The starting design was a 90-residue minibinder modelled against a helix-turn-helix DNA binding domain protein from Bclasvirinae. It sat with the face of its β-sheet across a target helix and one edge strand paired with a strand of the target. All structures here were computed, and every verdict on binding is a prediction drawn from a modelled interface, not a measurement.

Target sequence: MTITAADEPQVRSAPVQPTERCYGLGELIYAHRTYMGISQRAMAARLEFDRRDYQRIENGRNMCPVGFLTKVTELVDLFDATADALVDQARKAGGVTILIDTDPRWEWERNVAGRAAMFALTAEDQPRITLTSKQNPVDIRSPR

Starting design: MSEEERKEKIAEELREALKKKYKVTELKPSVFEVEKKSGEKLLIVWAKGYMAVLKKIGDIWKIVEPFGPGGIRKDLSNVSVEELVEELSK

Backbone model:
């Protein structure tokens, strides 16, 4: 019995928790960041990692350090868990309104709220989630 | 102790410490609600080494940073439970 590479389903992506430094994880890390919809700068900051070193890991120029992919997956797990918690609140309360801030410092929080609204839209019961970026334009406008 | 076991222990310790001061309702193993004496509600979402805090202000929910404005979500493996309780009590 001989198998060929084309006869089996694709092997799952690289292990979530590699035991040593390795290449080949840049595209997976890119996928996690873009899933959350945040910039490389925001991703590096949340991982408490140098921005240039992060970019080199994501682009495949540098090896991914031991434990790095774990931190990336944990940040995505928190992203999803927080969105789920908001959906659960919407079910419980008959709807929720979530305040978002459009300042780039809050990319992760803004996108968690957006993901909650998307999850609610696709749920069978479609609990209501309303997003507001309430800023008083008269009171908060930056000078030009 | 493994990093994962330590992170789970921190979450358990935080929950127990908050119960001493506030009404805490465990919604899921990784999600619990804290009702402060003022009536203000928090949801704390835990994913091993990371925590998110949602604050209900009136009828509006906001995701807040427990350790300061504009802050970046910290890796909680280096933060004491006492620091977490103090920040969440503000």
């Amino acid at each position: 019995m001989t198998i060929t590479a084309a006869d089996e389903p694709q092997v799952r992506s690289a292990p979530v928790q590699p035991t040593e430094r390795c290449y080949g994880l840049g595209e997976l890390i890119y996928a996690h960041r873009t899933y959350m919809g945040i910039s490389q700068r925001a991703m590096a900051a949340r991982l408490e990692f140098d921005r240039r070193d992060y970019q080199r890991i994501e682009n495949g120029r540098n090896m991914c350090p031991v434990g790095f992919l774990t931190k990336v997956t944990e940040l995505v797990d928190l992203f999803d868990a927080t969105a789920d918690a908001l959906v659960d609140q919407a079910r419980k309360a008959g709807g929720v309104t979530i305040l978002i801030d459009t300042d780039p410092r809050w990319e992760w929080e803004r996108n968690v709220a957006g993901r909650a609204a998307m999850f609610a839209l696709t749920a069978e019961d479609q609990p209501r989630i309303t997003l507001t970026s309430k800023q008083n334009p008269v009171d908060i406008r930056s000078p030009r | 102790m493994s990093e994962e076991e330590r992170k789970e222990k921190i979450a358990e310790e935080l929950r127990e410490a908050l119960k001493k001061k506030y009404k805490v309702t465990e919604l899921k193993p990784s999600v619990f609600e804290v009702e402060k004496k003022s009536g203000e509600k928090l949801l704390i979402v835990w994913a091993k080494g990371y925590m998110a805090v949602l604050k209900k202000i009136g009828d509006i929910w906001k995701i807040v940073e427990p350790f300061g404005p504009g802050g970046i979500r910290k890796d909680l493996s280096n933060v004491s439970v006492e620091e977490l309780v103090e920040e969440l009590s503000k």

Binder V45, A47, Y50 and A52 surrounded the target's L78, while L43 and L54 lay farther along that helix, by Q89 and L86. On the binder's fifth strand, W61 made backbone hydrogen bonds with target T97 and L99, and I63 rested against target E109 and V112. Salt bridges ringed these contacts, joining binder K7, K28, E33, E65 and D75 to target E74, D88, K92, R46 and K71, respectively. Edits are to the binder, and each mutant was compared with its parent, the best design up to that point.

The first mutant, Y50Q with I72A, was predicted to be tolerated. On the fourth strand, Y50 had covered target E74, L75 and L78, and glutamine kept E74 and L78 while losing L75. Loop residue I72 had only grazed target A45 and R46, so alanine gave up little. An aromatic ring at 50 seemed dispensable, but without a gain the parent stayed.

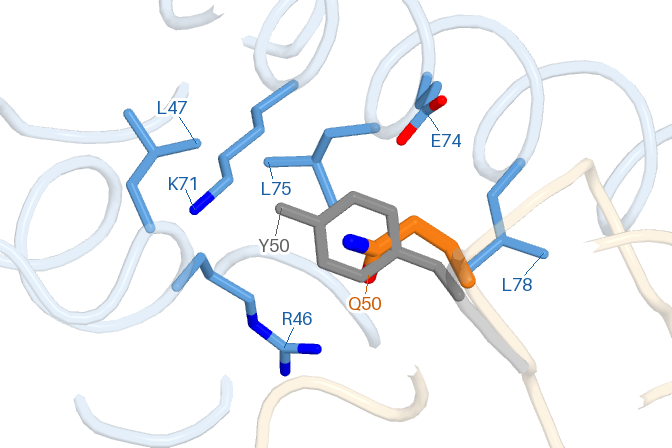
Y50Q near target E74, L75 and L78, with the old side chain in gray, the new one in orange and target residues in blue. Here and below, any dashes link polar atoms that lie close in one sampled model; some don't hold up in repeat predictions, and the text doesn't count them.

A52V with I63V was predicted to be severely damaging. In the fourth strand, valine at 52 kept target L78 but exchanged T82 for W108, while the shortened residue 63 held E109 and lost V112. Binder A47 and I60 also lost target D77 and T97, although V31 gained A85. A branched side chain may have crowded the helix, or the smaller one at 63 may have left a gap. The two effects could not be separated, and both edits were dropped.

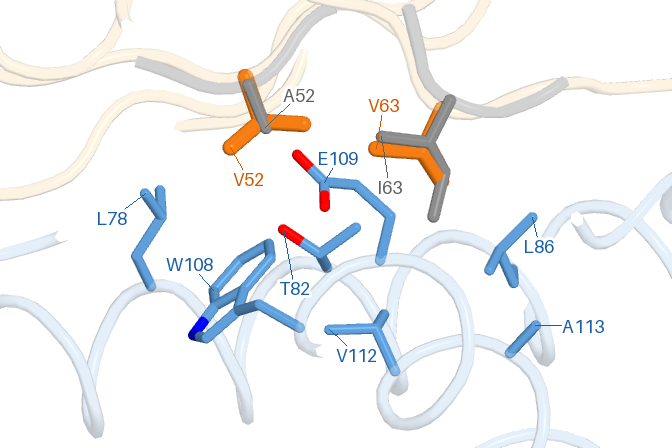
A52V and I63V among target L78, T82, W108, E109 and V112.

K74R left predicted binding essentially unchanged. Lysine and arginine alike only brushed target E48 from this binder loop. Exchanging one long cation for another at the fringe offered nothing new, and lysine was retained.

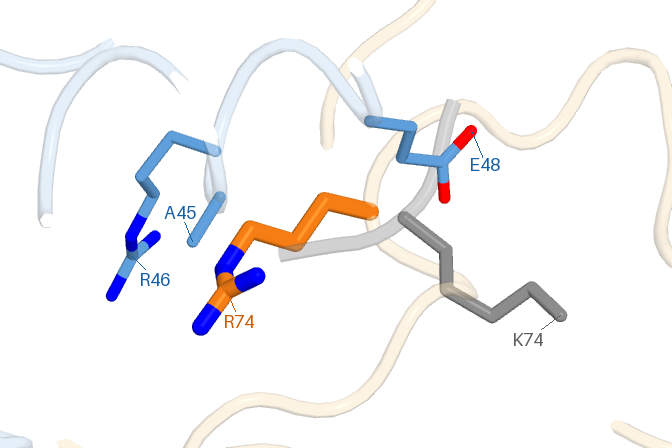
K74R beside target A45, R46 and E48.

Predicted binding was weaker for Y50W with G70I. Tryptophan kept the tyrosine's contacts with target E74, L75 and L78, reached L47 and hydrogen-bonded to E74. In the loop, G70 had been marginally in touch with target R105, and isoleucine found no lasting partner. These contacts did not explain the decline. The larger ring may have fitted awkwardly, or the loop may have needed glycine's backbone freedom, and neither edit was kept.

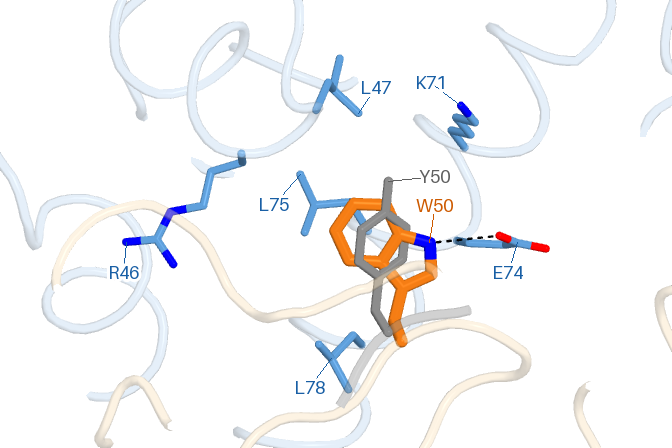
Y50W with target L47, E74, L75 and L78.

A47Q was predicted to be tolerated. On the third strand, glutamine preserved the alanine's contacts with target D77 and L78 and extended to A81, while binder E65 came against target E109. There was apparently room for a longer, flexible polar side chain, but no reward for it, so the parent stood.

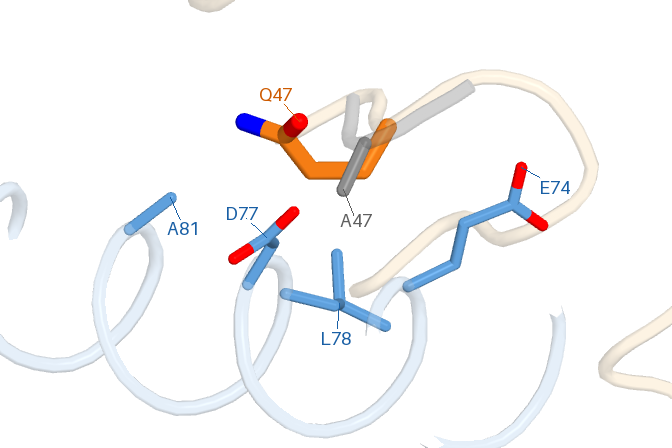
A47Q along target D77, L78 and A81.

Predicted affinity held roughly steady with L54G and E65D. Glycine surrendered the fourth-strand contacts with target T82 and L86. Aspartate in the loop lost the salt bridge to target R46 and the contact with W106, yet remained near the like-charged E109. Elsewhere, binder K7, A47 and Y50 lost target E74, D77 and L78, while E33, A52 and W61 gained Q89, W108 and I98. This rearrangement may have offset the losses, and the parent was unchanged.

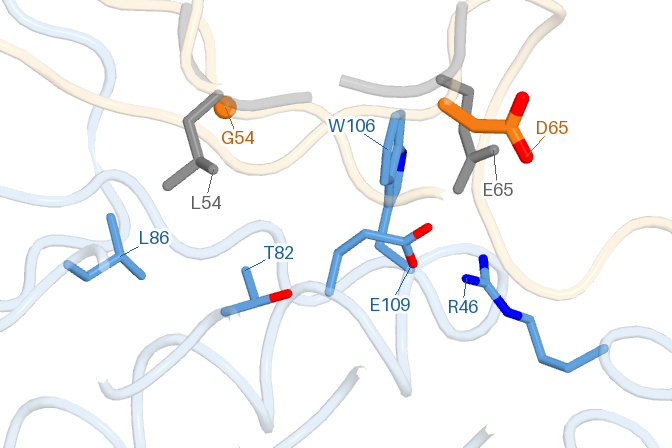
L54G and E65D with target R46, T82, L86, W106 and E109.

The mutant carrying L54M and I60K also scored as tolerated in the prediction. Methionine met target T82 and L86 as leucine had. On the fifth strand, lysine kept the isoleucine's contacts with target T97 and L99 and added T132, its hydrocarbon stem plausibly standing in for the nonpolar side chain. Neither edit was carried forward.

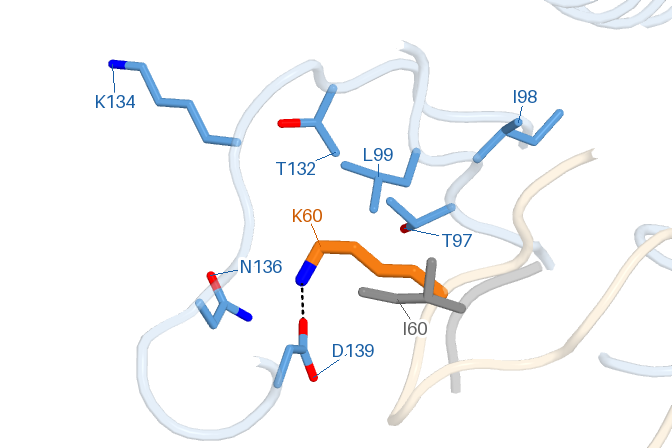
I60K near target T97, L99 and T132.

I63P with D75I made no appreciable difference to predicted binding. Proline stayed against target E109 and traded V112 for W106, while isoleucine at loop position 75 gave up the salt bridge to target K71 and touched nothing consistently. Binder L54 lost target T82 and L86, and V31 gained A85. Losing V112 was thus not always costly, which cast some suspicion back on A52V. The parent remained in place.

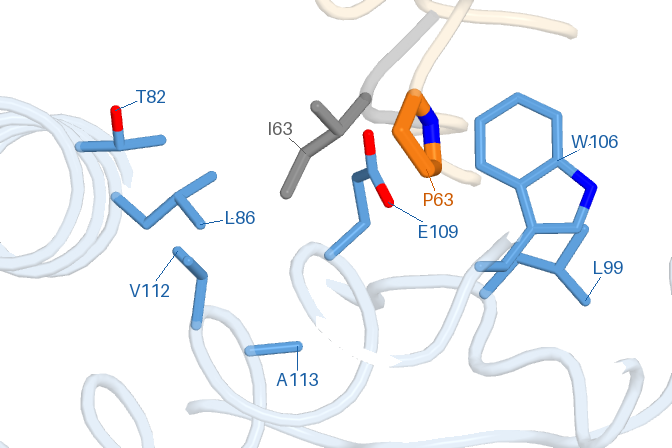
I63P among target W106, E109 and V112.

E65K with I72K was predicted to boost binding. E65 had formed a salt bridge with target R46, but it also sat close to the acidic E109. Lysine kept the contact with target W106 and hydrogen-bonded to the backbone of R105, while K72 lost the isoleucine's faint contacts with target A45 and R46. Relief of the repulsion with E109 was a plausible cause, and would fit the lack of gain with aspartate, though neither edit was tested alone. This mutant became the parent.

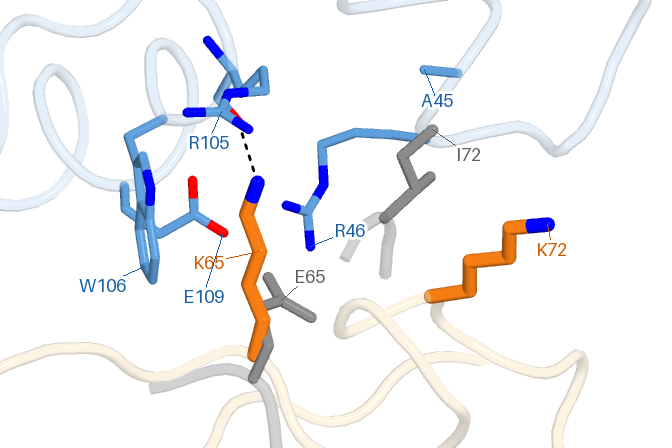
E65K and I72K near target A45, R46, R105, W106 and E109.

Predicted affinity decreased sharply with I63K and R73D. In the parent, I63 lay against target E109 and V112, and loop residue R73 hydrogen-bonded to the backbone of target A45, close to the like-charged R46. The mutant could not be placed reliably on the target, so its contacts were unknown. Putting a charge beside V112 could have been costly, as could reversing the loop's charge. Both edits were discarded.

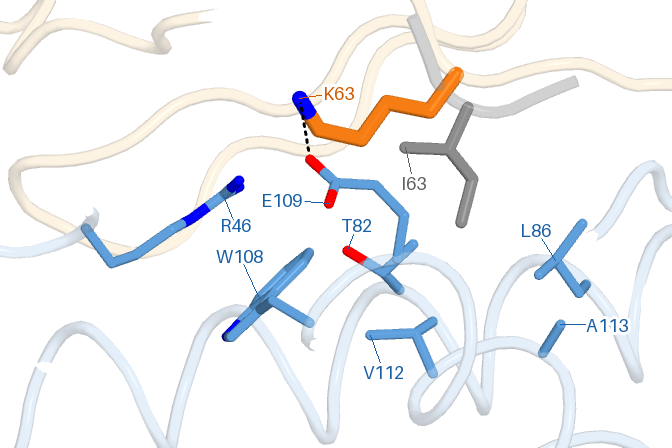
I63K with target T82, L86, E109 and V112.

A47G with D59Q was predicted to be tolerated. Without its methyl group, residue 47 lost target D77 and only skimmed L78. Binder Y50 also lost target L78, while V31 gained A85. Position 59 remained at the edge of target T97 with either side chain. Since neither lengthening residue 47 to glutamine nor trimming it had mattered much, its contacts appeared secondary, and the parent stayed.

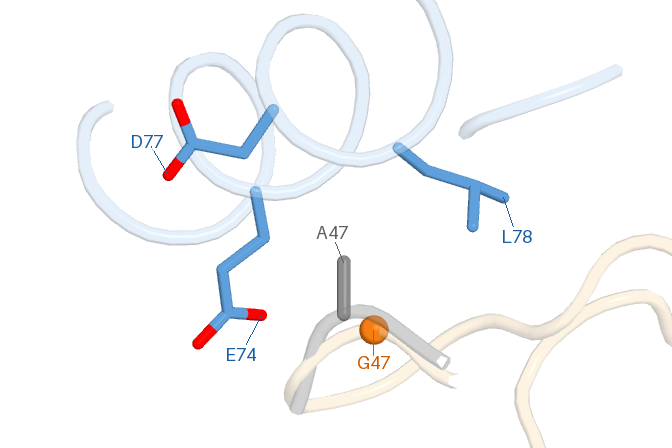
A47G beside target E74, D77 and L78.

For W61Y with R73D, predicted binding was about level with the parent's. Tyrosine preserved the backbone pairing with target T97 and L99 and the contacts with Q89 and V96, adding L86 and a hydrogen bond to Q89. D73 exchanged the bond to target A45 for a salt bridge with R46, but came near the acidic E109. Binder K65 bridged to target E109, D59 paired with the T97 backbone as I60 lost that residue, and V31 met A85. The edits were not kept, but their mild result made I63K the likelier cause of the earlier collapse.

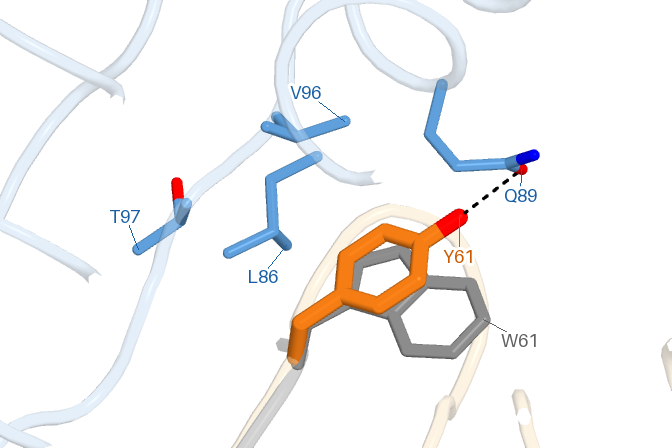
W61Y with target L86, Q89, V96 and T97.

D75Y was predicted to be advantageous. In this parent, D75 only brushed target E48 and K71, whereas tyrosine lay against K71 and hydrogen-bonded to E74. An aromatic ring can rest on a lysine's hydrocarbon stem while its hydroxyl reaches a carboxylate. That pairing of properties may explain why tyrosine helped when isoleucine, in an earlier double mutant, had not. This single edit was carried into the new parent.

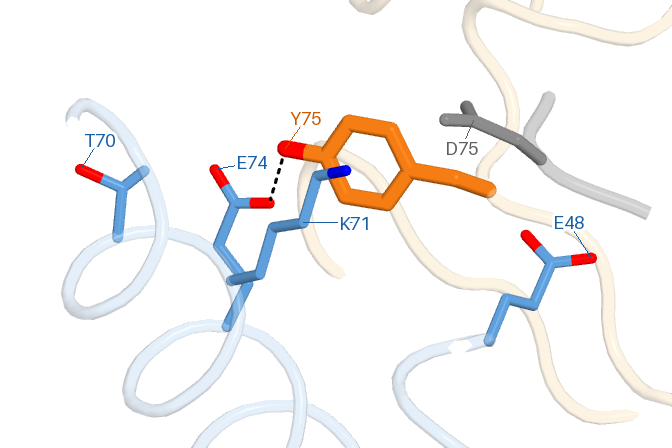
D75Y near target E48, T70, K71 and E74.

K62V with K65I had little effect on predicted affinity. On the fifth strand, valine kept target L99 and added I140 and R141, while binder I60 reached target T132. Residue 65 moved from target W106 to W108 and E109. A positive charge at 65 therefore seemed unnecessary, consistent with the earlier gain coming from removal of the acid, although K62V could have masked a loss. The parent kept both lysines.

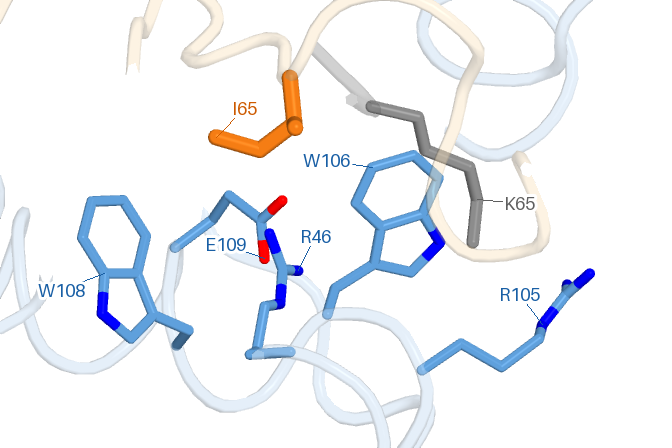
K65I among target R105, W106, W108 and E109.

Y50F was predicted to be tolerated. Phenylalanine covered target K71, E74, L75 and L78 just as tyrosine did in this parent, and binder K74 gained a backbone hydrogen bond to target E48. The hydroxyl at 50 apparently contributed little, and with nothing gained overall, tyrosine stayed.

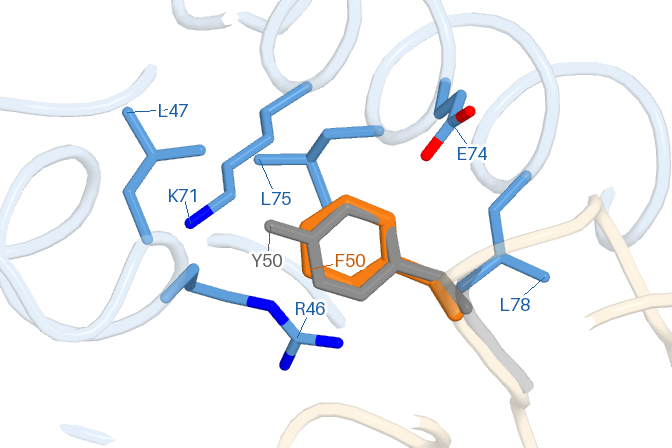
Y50F against target K71, E74, L75 and L78.

M51F was predicted to diminish binding. Both side chains had only glancing contact with target L78, so the interface contacts offered no explanation. Because side chains alternate along a strand, residue 51 probably pointed away from the face bearing Y50 and A52, where a rigid ring might have disturbed the binder's own packing. Methionine was retained.

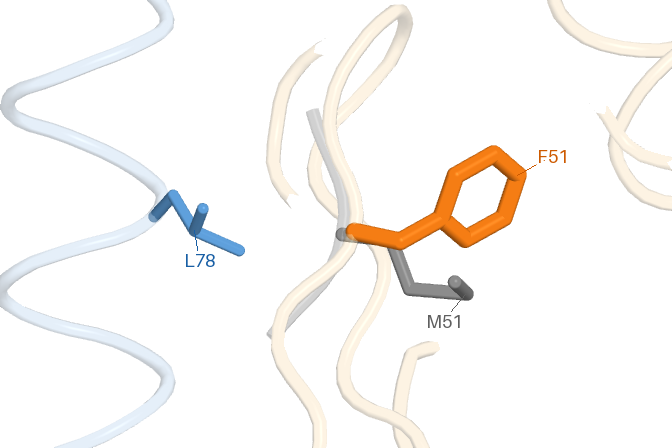
M51F near target L78.

Predicted binding was far weaker with A47L and A52L. The parent's alanines flanked target L78, with A47 also meeting D77 and A52 meeting T82, but the mutant gave no dependable model of the complex. Residue 47 had accepted glutamine, whereas both mutants that enlarged residue 52 fared very poorly. Crowding at 52 was the simplest inference, although it was never edited alone. The alanines stayed.

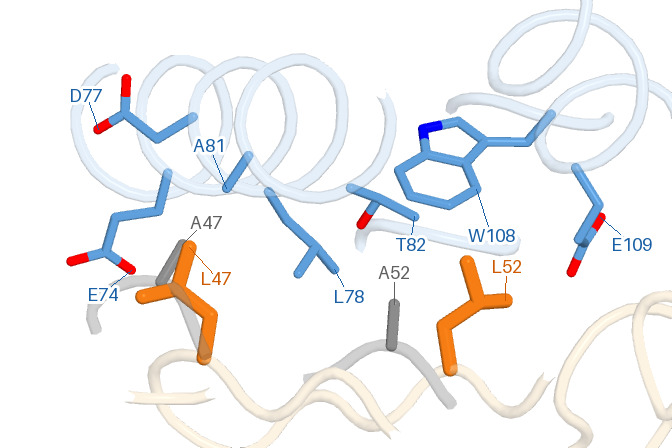
A47L and A52L around target D77, L78, A81 and T82.

Predicted affinity increased with I60A and R73N. Alanine still met target T97 and L99, so the isoleucine's bulk was not needed for those contacts. In this parent, R73 had a salt bridge with target E109 but lay near the like-charged R46, which asparagine only grazed. Binder K65 took over the bridge to E109, though it too came near R46. A neutral residue may suit a spot where both arginine and aspartate had met a like charge, but the credit could not be divided between the edits. Both were kept.

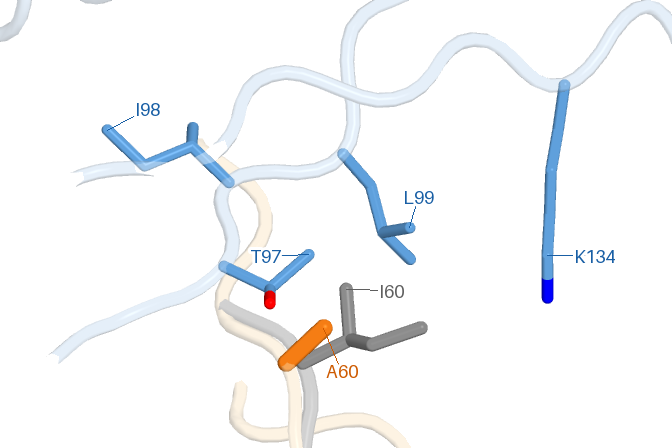
I60A beside target T97, I98 and L99.

That mutant was the best design overall. It carried I60A, E65K, I72K, R73N and D75Y, and its predicted binding was far stronger than the starting design's, with a confidently modelled interface.

Final design: MSEEERKEKIAEELREALKKKYKVTELKPSVFEVEKKSGEKLLIVWAKGYMAVLKKIGDAWKIVKPFGPGGKNKYLSNVSVEELVEELSK

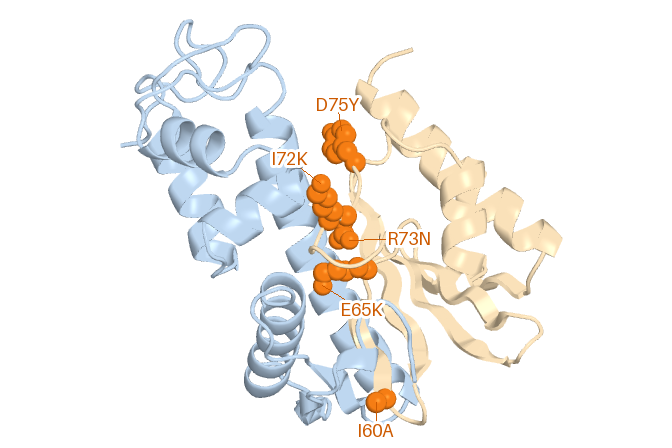
The final complex, with the target in pale blue, the binder in pale orange and the side chains that differ from the start as orange spheres.

Taken together, the predictions favored a sheet lying close over the target's L78, A81 and T82, with V45 in contact and a small alanine at binder position 52. Position 50 covered target E74 and L78 as tyrosine, phenylalanine or glutamine. Position 61 paired its backbone with target T97 and L99 with either tryptophan or tyrosine, and position 63 appeared to want a nonpolar side chain near target V112. Positions 47, 54 and 60 were more forgiving, and the final design retained the salt bridges from K7 and K28 to target E74 and D88.

At the rim, the predictions favored tyrosine at 75 against target K71 and E74, the only gain traced to a single edit. Less certainly, they favored a non-acidic residue at 65 and a neutral one at 73, near the target's oppositely charged R46 and E109. They argued against phenylalanine at 51 and, on the evidence of paired edits, against bulk at 52, lysine at 63 and the combination of tryptophan at 50 with isoleucine at 70.